Interviewer: The target is the bacterial translational regulator CsrA: MLALTRKKGESLVINNNIVVTILEVRGDQVKVGITAPKEVPIYREEVYVQIKEENKAAVDAEGMKALQSLIERKSTKKVEEK

The starting antibody Fv, numbered sequentially along each chain, is: VH: EVQLQESGAELMKPGASVKISCKATGYNITLYNMEWIKQRPGHSLEWIGEIDPYDGFAYYNEKVKGKVTFTADASSNTAYMQLSSLTSEDSAVYYCARDGRVLDYWGQGTTLTVSS VL: DIELTQSPATLSVTPGDSVSLSCRASQSIMDQLHWYQQKSHESPRLLIKYADDLVSGIPSRFSGSGSGTDFTLSINSVETEDFGVYFCQQAMKAPLTFGGGTKLDIK

This is the structural model for those sequences.
């Protein structure tokens, strides 16, 4: 695991084409900006876990269509709340 | 279907404050950032900033810091932008737009006119 | 801030003509370039995302190309409903910025 220290306004780069920037820090919250090519999906961890659970169920055609729809949705910071 | 409905046109005096609303239907606003965009007559579009309606965490263009405040109310599915200490430079159309990596849905715009 | 320069500022054409609109970024923005159409008295409408992805429901006569700093919006056989202003927008880096627009006018 690589751990980096970044100040507000500073960035890190992944694979030469993914840029993660610390936009703002407010108490225990950090606003993170993520720029990546369109083919790179970006999810909050809790959304990603939900996608992984649906992918386990996606051996049928209906599950595959649902998974593809979720993967094509793009959100830099959103969490789907239930 | 996703729709963003903004509040109606405003005629304001210099020095006043105004609050523009953006009501979302067809999705839960806590799932996407809301962007605010300014357009003066005959000018291009200017990004004002964004809010994450999930927690109310706003991020502003440095050019408008201190002028603008974003809020959101999850129970009414509505985002708000407040402009303070109005001047004639604030006369513009203001748009809200949903951001899920692109600005895919836009409000109809709110015309603000600031005159003596 | 990343500046976007659109050219030409105005383009006068006859319906049926094919046109190309230019957007140039002050630094590389990879594929992080989106195109919008704004008709008179309307809000902007997303046409193309990520330089070349046509949005569902947008006519196939619209297409986009480019990456890095030079981008093009093409309209094959302009129709009367296509007249308006076209803006490019970068999403590479905050603050988000827009080009100055290209006005597509009837000749």
């Amino acid at each position: 695991m690589l751990a980096l220290t970044r100040k507000k306004g500073e960035s890190l780069v992944i694979n030469n084409n993914i840029v993660v920037t610390i936009l703002e820090v407010r108490g225990d919250q950090v606003k993170v900006g993520i720029t990546a090519p369109k083919e790179v999906p970006i999810y909050r961890e809790e959304v990603y876990v939900q996608i992984k659970e649906e992918n386990k169920a996606a051996v049928d055609a209906e599950g595959m269509k649902a998974l593809q729809s979720l993967i094509e949705r793009k959100s830099t910071k959103k969490v789907e709340e239930k | 279907e996703v729709q963003l409905q903004e509040s109606g046109a405003e005629l304001m005096k210099p020095g006043a404050s105004v609050k523009i609303s953006c009501k979302a239907t067809g999705y839960n606003i806590t799932l996407y950032n809301m962007e605010w965009i300014k357009q003066r007559p005959g000018h291009s579009l200017e990004w004002i900033g964004e809010i994450d309606p999930y927690d109310g965490f706003a991020y502003y263009n440095e050019k408008v810091k201190g002028k603008v405040t974003f809020t959101a109310d999850a129970s009414s599915n509505t985002a708000y932008m407040q402009l303070s200490s109005l001047t004639s430079e604030d006369s513009a159309v203001y748009y809200c737009a949903r951001d899920g990596r692109v600005l895919d849905y836009w409000g109809q715009g709110t015309t603000l006119t600031v005159s003596s | 801030d990343i500046e976007l320069t659109q050219s030409p500022a105005t383009l006068s054409v006859t319906p049926g003509d094919s046109v190309s609109l230019s957007c140039r970024a002050s630094q590389s923005i990879m594929d992080q370039l989106h195109w919008y159409q704004q008709k008179s008295h309307e809000s902007p409408r997303l046409l193309i995302k990520y330089a070349d992805d046509l949005v569902s429901g947008i006519p196939s006569r619209f297409s986009g190309s480019g990456s890095g700093t030079d981008f093009t919006l093409s309209i094959n056989s302009v129709e009367t409903e296509d007249f308006g202003v076209y803006f490019c927008q970068q999403a590479m880096k905050a603050p988000l910025t827009f080009g100055g627009g290209t006005k597509l006018d009837i000749k």

Designer: Every structure and binding outcome here is a computed prediction, and nothing is measured.

Interviewer: Is binding better after heavy E50Y and light D53W, or not?

Designer: Not. It's predicted to be far worse, so we keep the starting design. Heavy E50 in CDR-H2 forms a salt bridge with target K31, and light D53 in CDR-L2 forms one with target K38. Bulky, uncharged aromatics can't replace that charge pairing, and the mutant has no reliable binding pose.

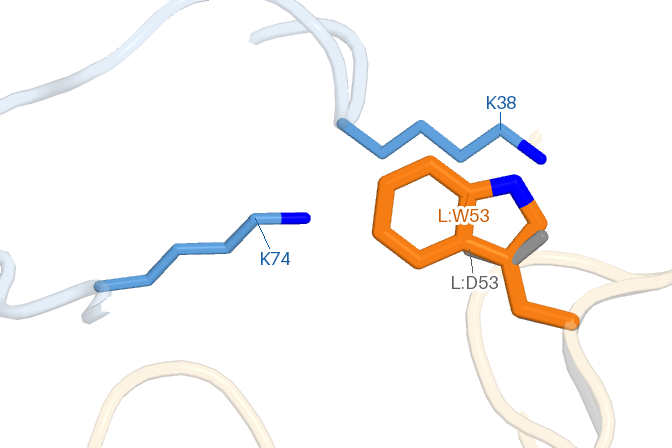
Light D53W is overlaid on the earlier design's pose near target K38 and K74, with the old side chain gray, the new one orange and target residues blue. Throughout, dashed lines are the polar contacts of just the one model drawn; a bond that most other predictions lack is treated as absent in the text.

Interviewer: Predict the consequence of heavy D52A and light D31I for target engagement.

Designer: Probably much weaker engagement. Heavy D52 pairs with target R44, while light D31 in CDR-L1 hydrogen-bonds to the backbone of target K38, despite lying near the like-charged E39. Neither hydrophobic side chain can make those bonds, and no dependable complex emerges. Either loss could be responsible.

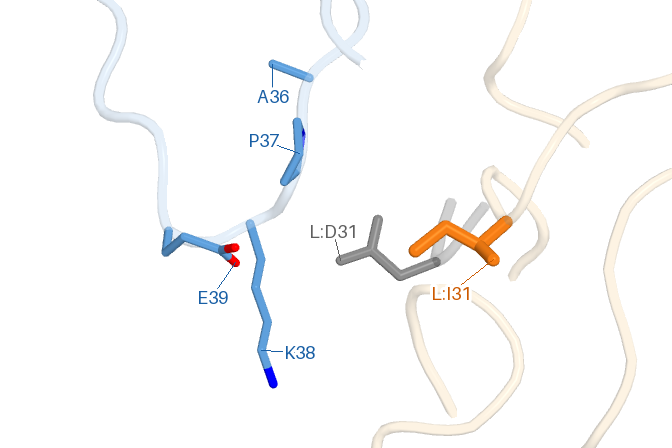
Light D31I is shown with target A36, P37, K38 and E39.

Interviewer: Choose one label for heavy L31I with heavy G100E: beneficial, detrimental, or neutral.

Designer: Neutral, as modelled, so neither is kept. In CDR-H1, L31 only grazes target V79. With the binder repositioned, I31 meets target I71 and E72 and makes a backbone hydrogen bond to R44, and heavy Y32 bonds to target E72. Position 100 in CDR-H3 has no lasting contact either way. New contacts don't necessarily improve a design.

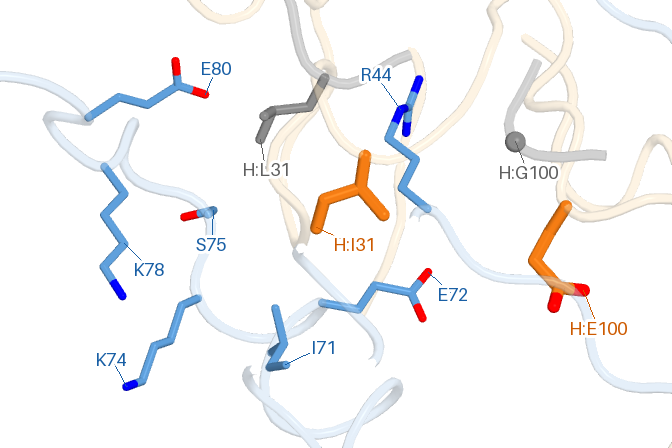
Heavy L31I and G100E are shown with target residues including R44, I71 and E72.

Interviewer: Say we engineer heavy I29F and heavy A58G into the binder. Gain, loss, or no real change?

Designer: A predicted gain, making this the best design so far. A58 in CDR-H2 only brushes target R26 and K31, whereas G58 hydrogen-bonds to R26 through its backbone as the binder resettles. Glycine's flexibility may allow that. Position 29 has no stable target contact before or after, but phenylalanine could shape CDR-H1, so I can't divide the credit.

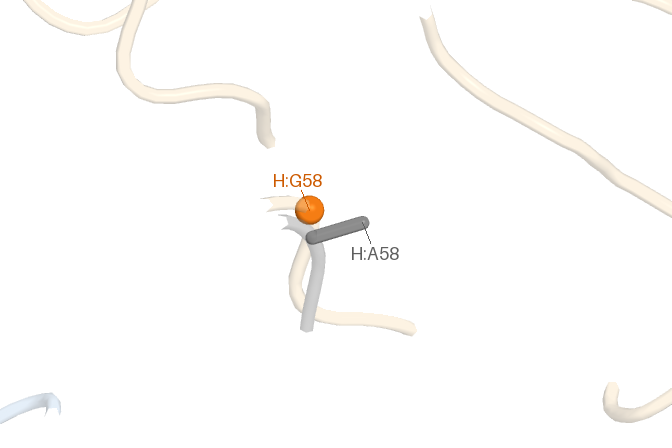
Heavy A58G is shown, with no target residue near enough to be drawn.

Interviewer: Building on that, what verdict would you give heavy Y27L and light Y50V?

Designer: Unfavourable; predicted binding goes down sharply. Light Y50 in CDR-L2 rests against target K38, and an aromatic ring suits lysine's long chain and positive tip. Valine still touches K38 but has no ring. Heavy 27 makes no sustained target contact with either residue, though it might support CDR-H1.

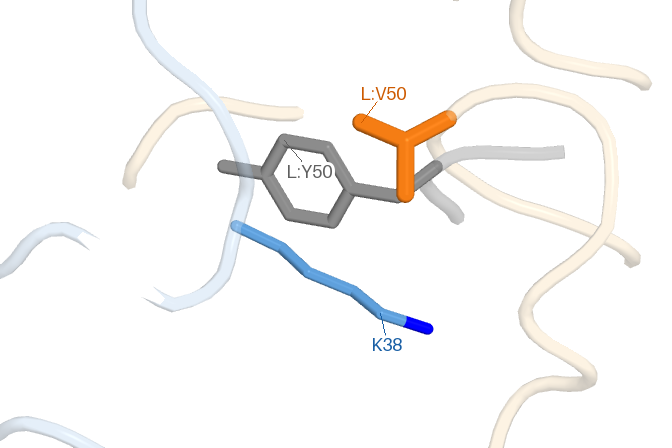
Light Y50V is shown beside target K38.

Interviewer: Is binding better after heavy R101I and light Y50A?

Designer: No, the prediction is far worse. Heavy R101 in CDR-H3 hydrogen-bonds to the backbone of target loop residues A36, P37 and V40, and lies against I42. Arginine is well suited to gathering backbone carbonyls, which isoleucine cannot do. Alanine also removes the ring beside target K38, and the mutant can't be placed with any certainty.

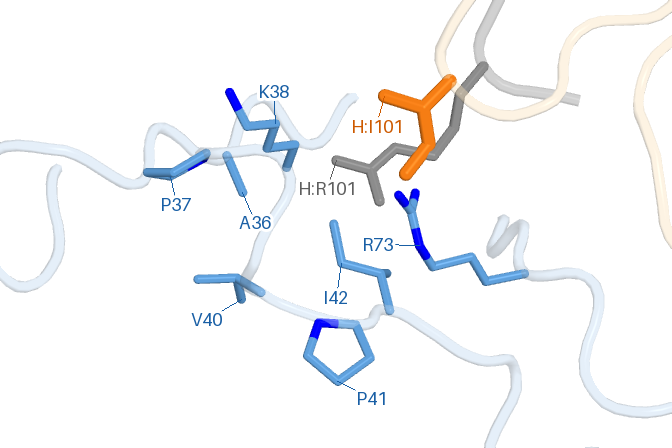
Heavy R101I is shown with target residues including A36, P37, V40 and I42.

Interviewer: What should heavy Y32L and heavy Y59G do to engagement?

Designer: Probably nothing much, so they aren't adopted. Y59 in CDR-H2 covers target L23 and K31, while glycine hardly reaches K31. But the binder moves, and L32 meets target I71 where Y32 had no lasting contact. Heavy Y54 gains contact with target E46, and heavy F57 with V30 and, through a backbone hydrogen bond, K31. These gains may offset the missing ring.

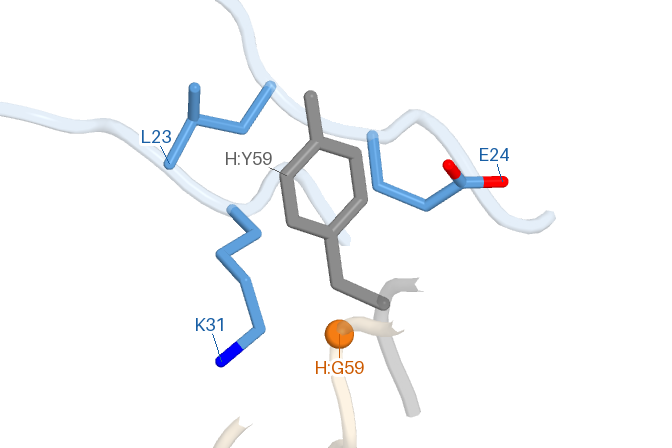
Heavy Y59G is shown with target L23, E24 and K31.

Interviewer: Beneficial, detrimental, or neutral: heavy G26P with heavy R101F?

Designer: Strongly detrimental in the prediction, with no trustworthy pose. Phenylalanine has bulk but can't donate arginine's hydrogen bonds to the target loop. G26 has no stable target contact, though proline could strain CDR-H1 and add to the damage.

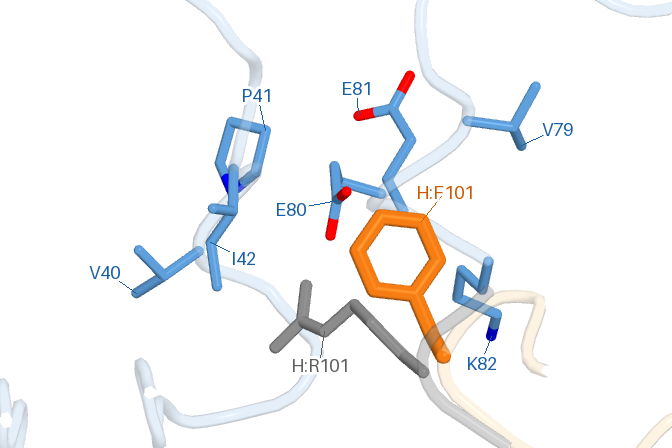
Heavy R101F is overlaid on the earlier design's pose, near target residues including V40, P41 and I42.

Interviewer: Say we introduce heavy Y27E and light Y50E. Gain, loss, or no real change?

Designer: A large predicted loss. Glutamate looks a natural partner for target K38, and in an altered pose light E50 does touch it and hydrogen-bond to its backbone, but without a salt bridge. Heavy 27 still stays off the target. The missing ring at either position could be the cause.

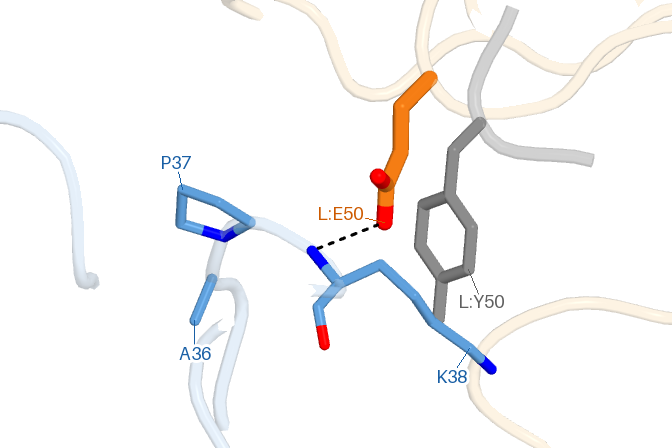
Light Y50E is shown with target A36, P37 and K38.

Interviewer: Your verdict on heavy R101Q and light D31N?

Designer: Unfavourable; computed binding falls steeply, and no convincing complex forms. Asparagine should ease light D31's repulsion with target E39, but glutamine is shorter than arginine and uncharged. Every R101 replacement has come with another mutation, yet together they suggest the target loop needs arginine's reach and hydrogen-bond donors.

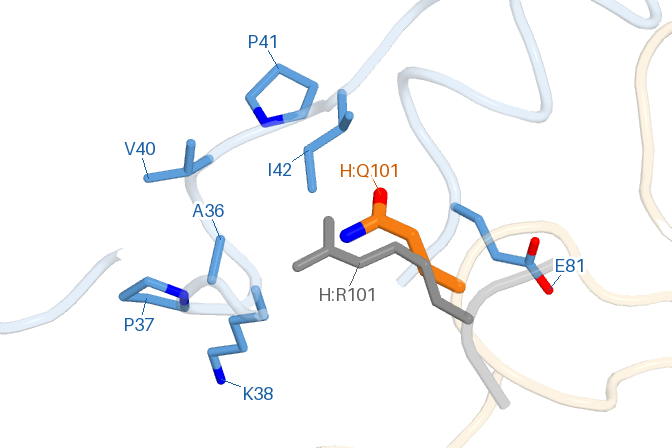
Heavy R101Q is shown with target residues including A36, P37, V40 and I42.

Interviewer: Is binding better after heavy G26N, Y32F and E50I?

Designer: It's predicted to be worse. I50 gives up the salt bridge to target K31, and heavy G58 loses its bond to target R26. N26, like G26, stays clear of the target. F32 newly touches target E72, heavy L31 gains a backbone bond to target R44, and heavy F57 adds contacts at target V30 and K31, but these apparently don't compensate.

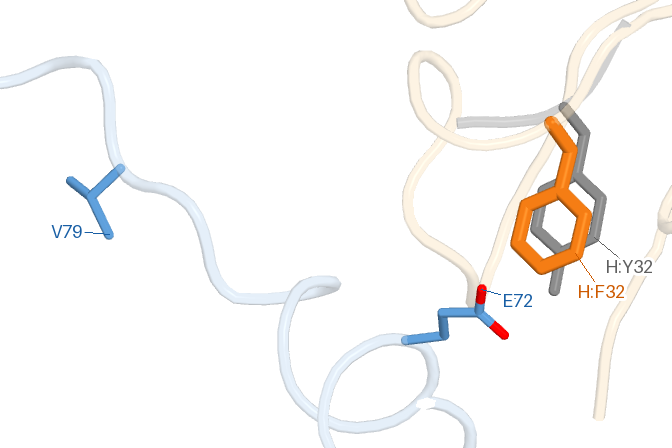
Heavy Y32F is shown with target E72 and V79.

Interviewer: Predict the consequence of heavy N28D and light Y50G.

Designer: Probably weaker engagement. Heavy 28 has no persistent contact before or after. The binder shifts, and light G50 makes a backbone hydrogen bond to target K38 in place of the ring contact. Every mutant lacking this tyrosine fares worse, though glycine's falls less than valine's, so size alone doesn't explain it.

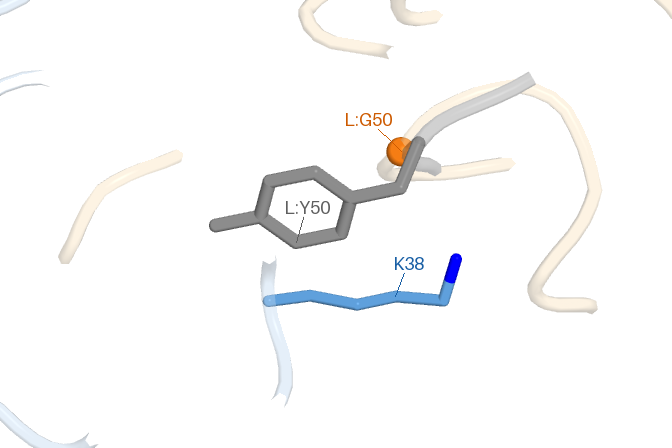
Light Y50G is shown beside target K38.

Interviewer: Which label fits heavy Y27F with light Q32D?

Designer: Detrimental, by prediction. Light Q32 in CDR-L1 lies against target T35 and hydrogen-bonds to the backbone of A36. The shorter aspartate loses that bond and only skims T35 as the binder moves. That seems the likelier cause, since heavy F27 keeps a ring and stays off the target, but neither mutation is isolated.

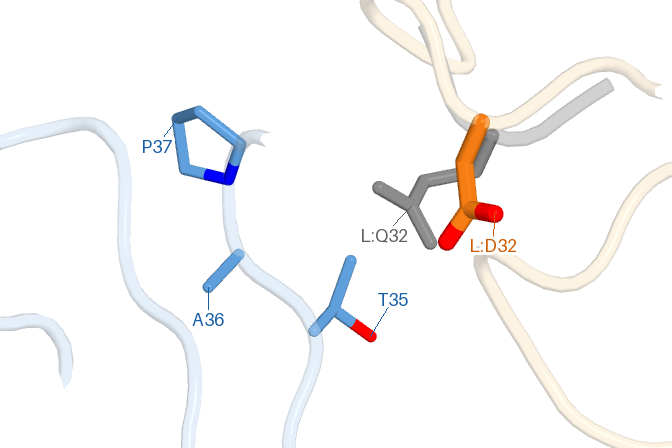
Light Q32D is shown with target T35, A36 and P37.

Interviewer: Say we add heavy T30I, light D31E and light P95T. Gain, loss, or no real change?

Designer: A modelled gain, and all three carry forward into the best design so far. Light D31 sits close to target E39, whereas the longer E31 lightly touches A36 and P37, perhaps easing the repulsion. Heavy I30 just reaches target R44, which T30 doesn't. Light 95 in CDR-L3 has no contact either way, but in the adjusted pose neighbouring A94 meets target L23. No single mutation can claim the improvement.

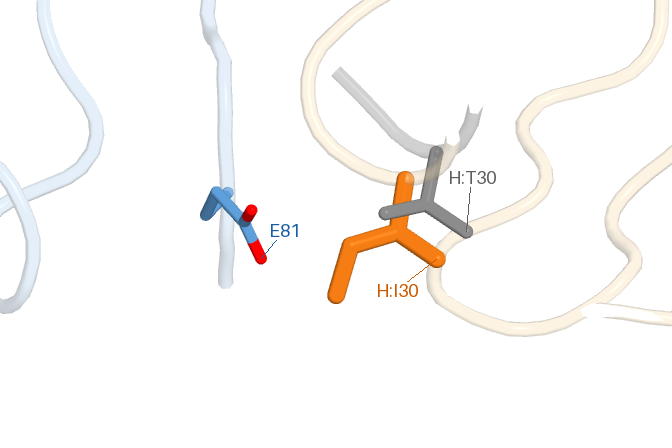
Heavy T30I is shown with target E81.

Interviewer: From there, what's the verdict on heavy E50Y and heavy D55Q?

Designer: Unfavourable; predicted binding drops heavily, with no credible pose. D55 in CDR-H2 now only grazes target Q29, while E50 still pairs with target K31. Both mutants containing E50Y lose their pose, whereas the one with E50I keeps it, suggesting that tyrosine's bulk compounds the lost charge.

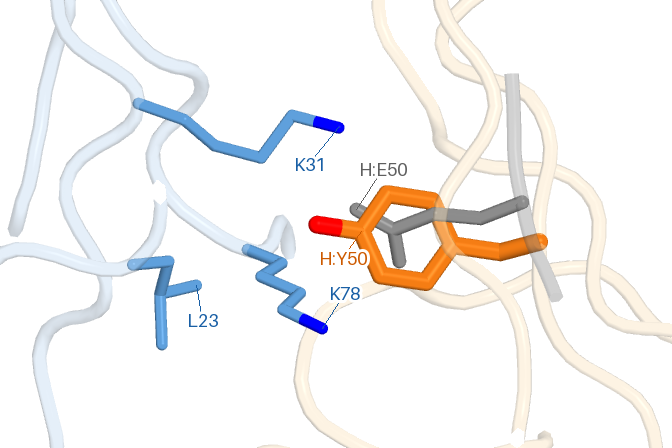
Heavy E50Y is shown with target L23, K31 and K78.

Interviewer: Is binding better after heavy G56N and light A94K?

Designer: Better, yes, in the prediction, and this becomes the best design so far. Light 94 touches target L23 before and after, and lysine's long carbon chain may give leucine more surface to meet. Heavy 56 in CDR-H2 holds no target contact with either residue. The binder repositions, but the contacts don't clearly explain the gain.

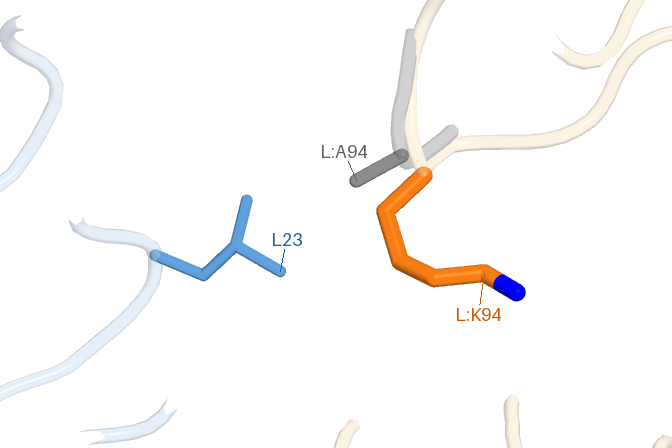
Light A94K is shown beside target L23.

Interviewer: Predict the consequence of heavy F57K and Y59Q on that design.

Designer: Probably much weaker engagement. F57 spreads across target E24, R26, Q29 and K31, while lysine keeps only the like-charged R26. Q59 scarcely reaches target L23, E24 and K31, which Y59 covers. Heavy Y54 also loses its hydrogen bond to target E46, although light D52 gains a salt bridge with target K38. Since Y59G is tolerated in an earlier mutant, I suspect F57 matters more.

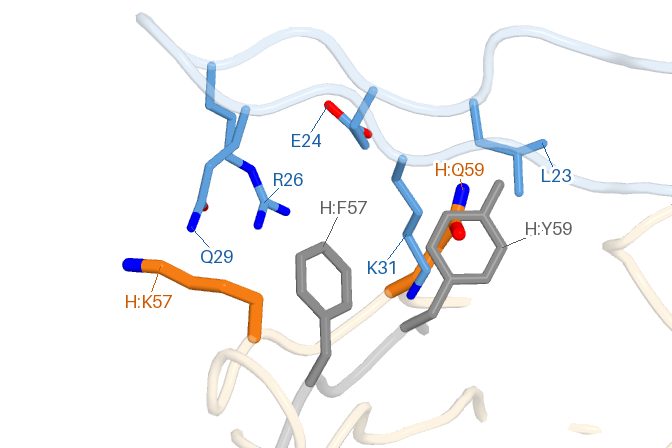
Heavy F57K and Y59Q are shown with target L23, E24, R26, Q29 and K31.

Interviewer: Which design comes out best overall?

Designer: The one carrying heavy I29F, T30I, G56N and A58G with light D31E, A94K and P95T. It has a confidently modelled interface and is predicted to bind far better than the start.

Its sequence is: VH: EVQLQESGAELMKPGASVKISCKATGYNFILYNMEWIKQRPGHSLEWIGEIDPYDNFGYYNEKVKGKVTFTADASSNTAYMQLSSLTSEDSAVYYCARDGRVLDYWGQGTTLTVSS VL: DIELTQSPATLSVTPGDSVSLSCRASQSIMEQLHWYQQKSHESPRLLIKYADDLVSGIPSRFSGSGSGTDFTLSINSVETEDFGVYFCQQAMKKTLTFGGGTKLDIK

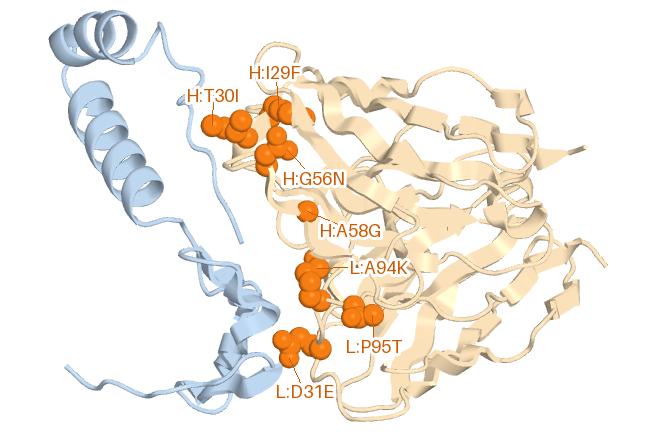
The final complex shows the target in pale blue, the binder in pale orange and side chains that differ from the start as orange spheres.

Interviewer: What does this target want from a binder?

Designer: The predictions favor acidic partners for its basic residues: heavy E50 for target K31, heavy D52 for R44 and light D53 for K38. They favor long hydrogen-bond donors, heavy R101 and light Q32, for the loop backbone around target A36, with light M92 against the adjacent T35. Aromatics suit the broader contacts: heavy F57, helped by Y59, across the target's strands, heavy Y54 beside target R44 and E46, and light Y50 against target K38.

The gains come around that core, in mutants that include glycine at heavy 58, glutamate at light 31 and lysine at light 94. Because mutations come in groups, each position's role remains an inference. The predictions argue against removing the salt bridges, shortening the donors, or trading the rings at heavy 57 and light 50 for small or charged side chains.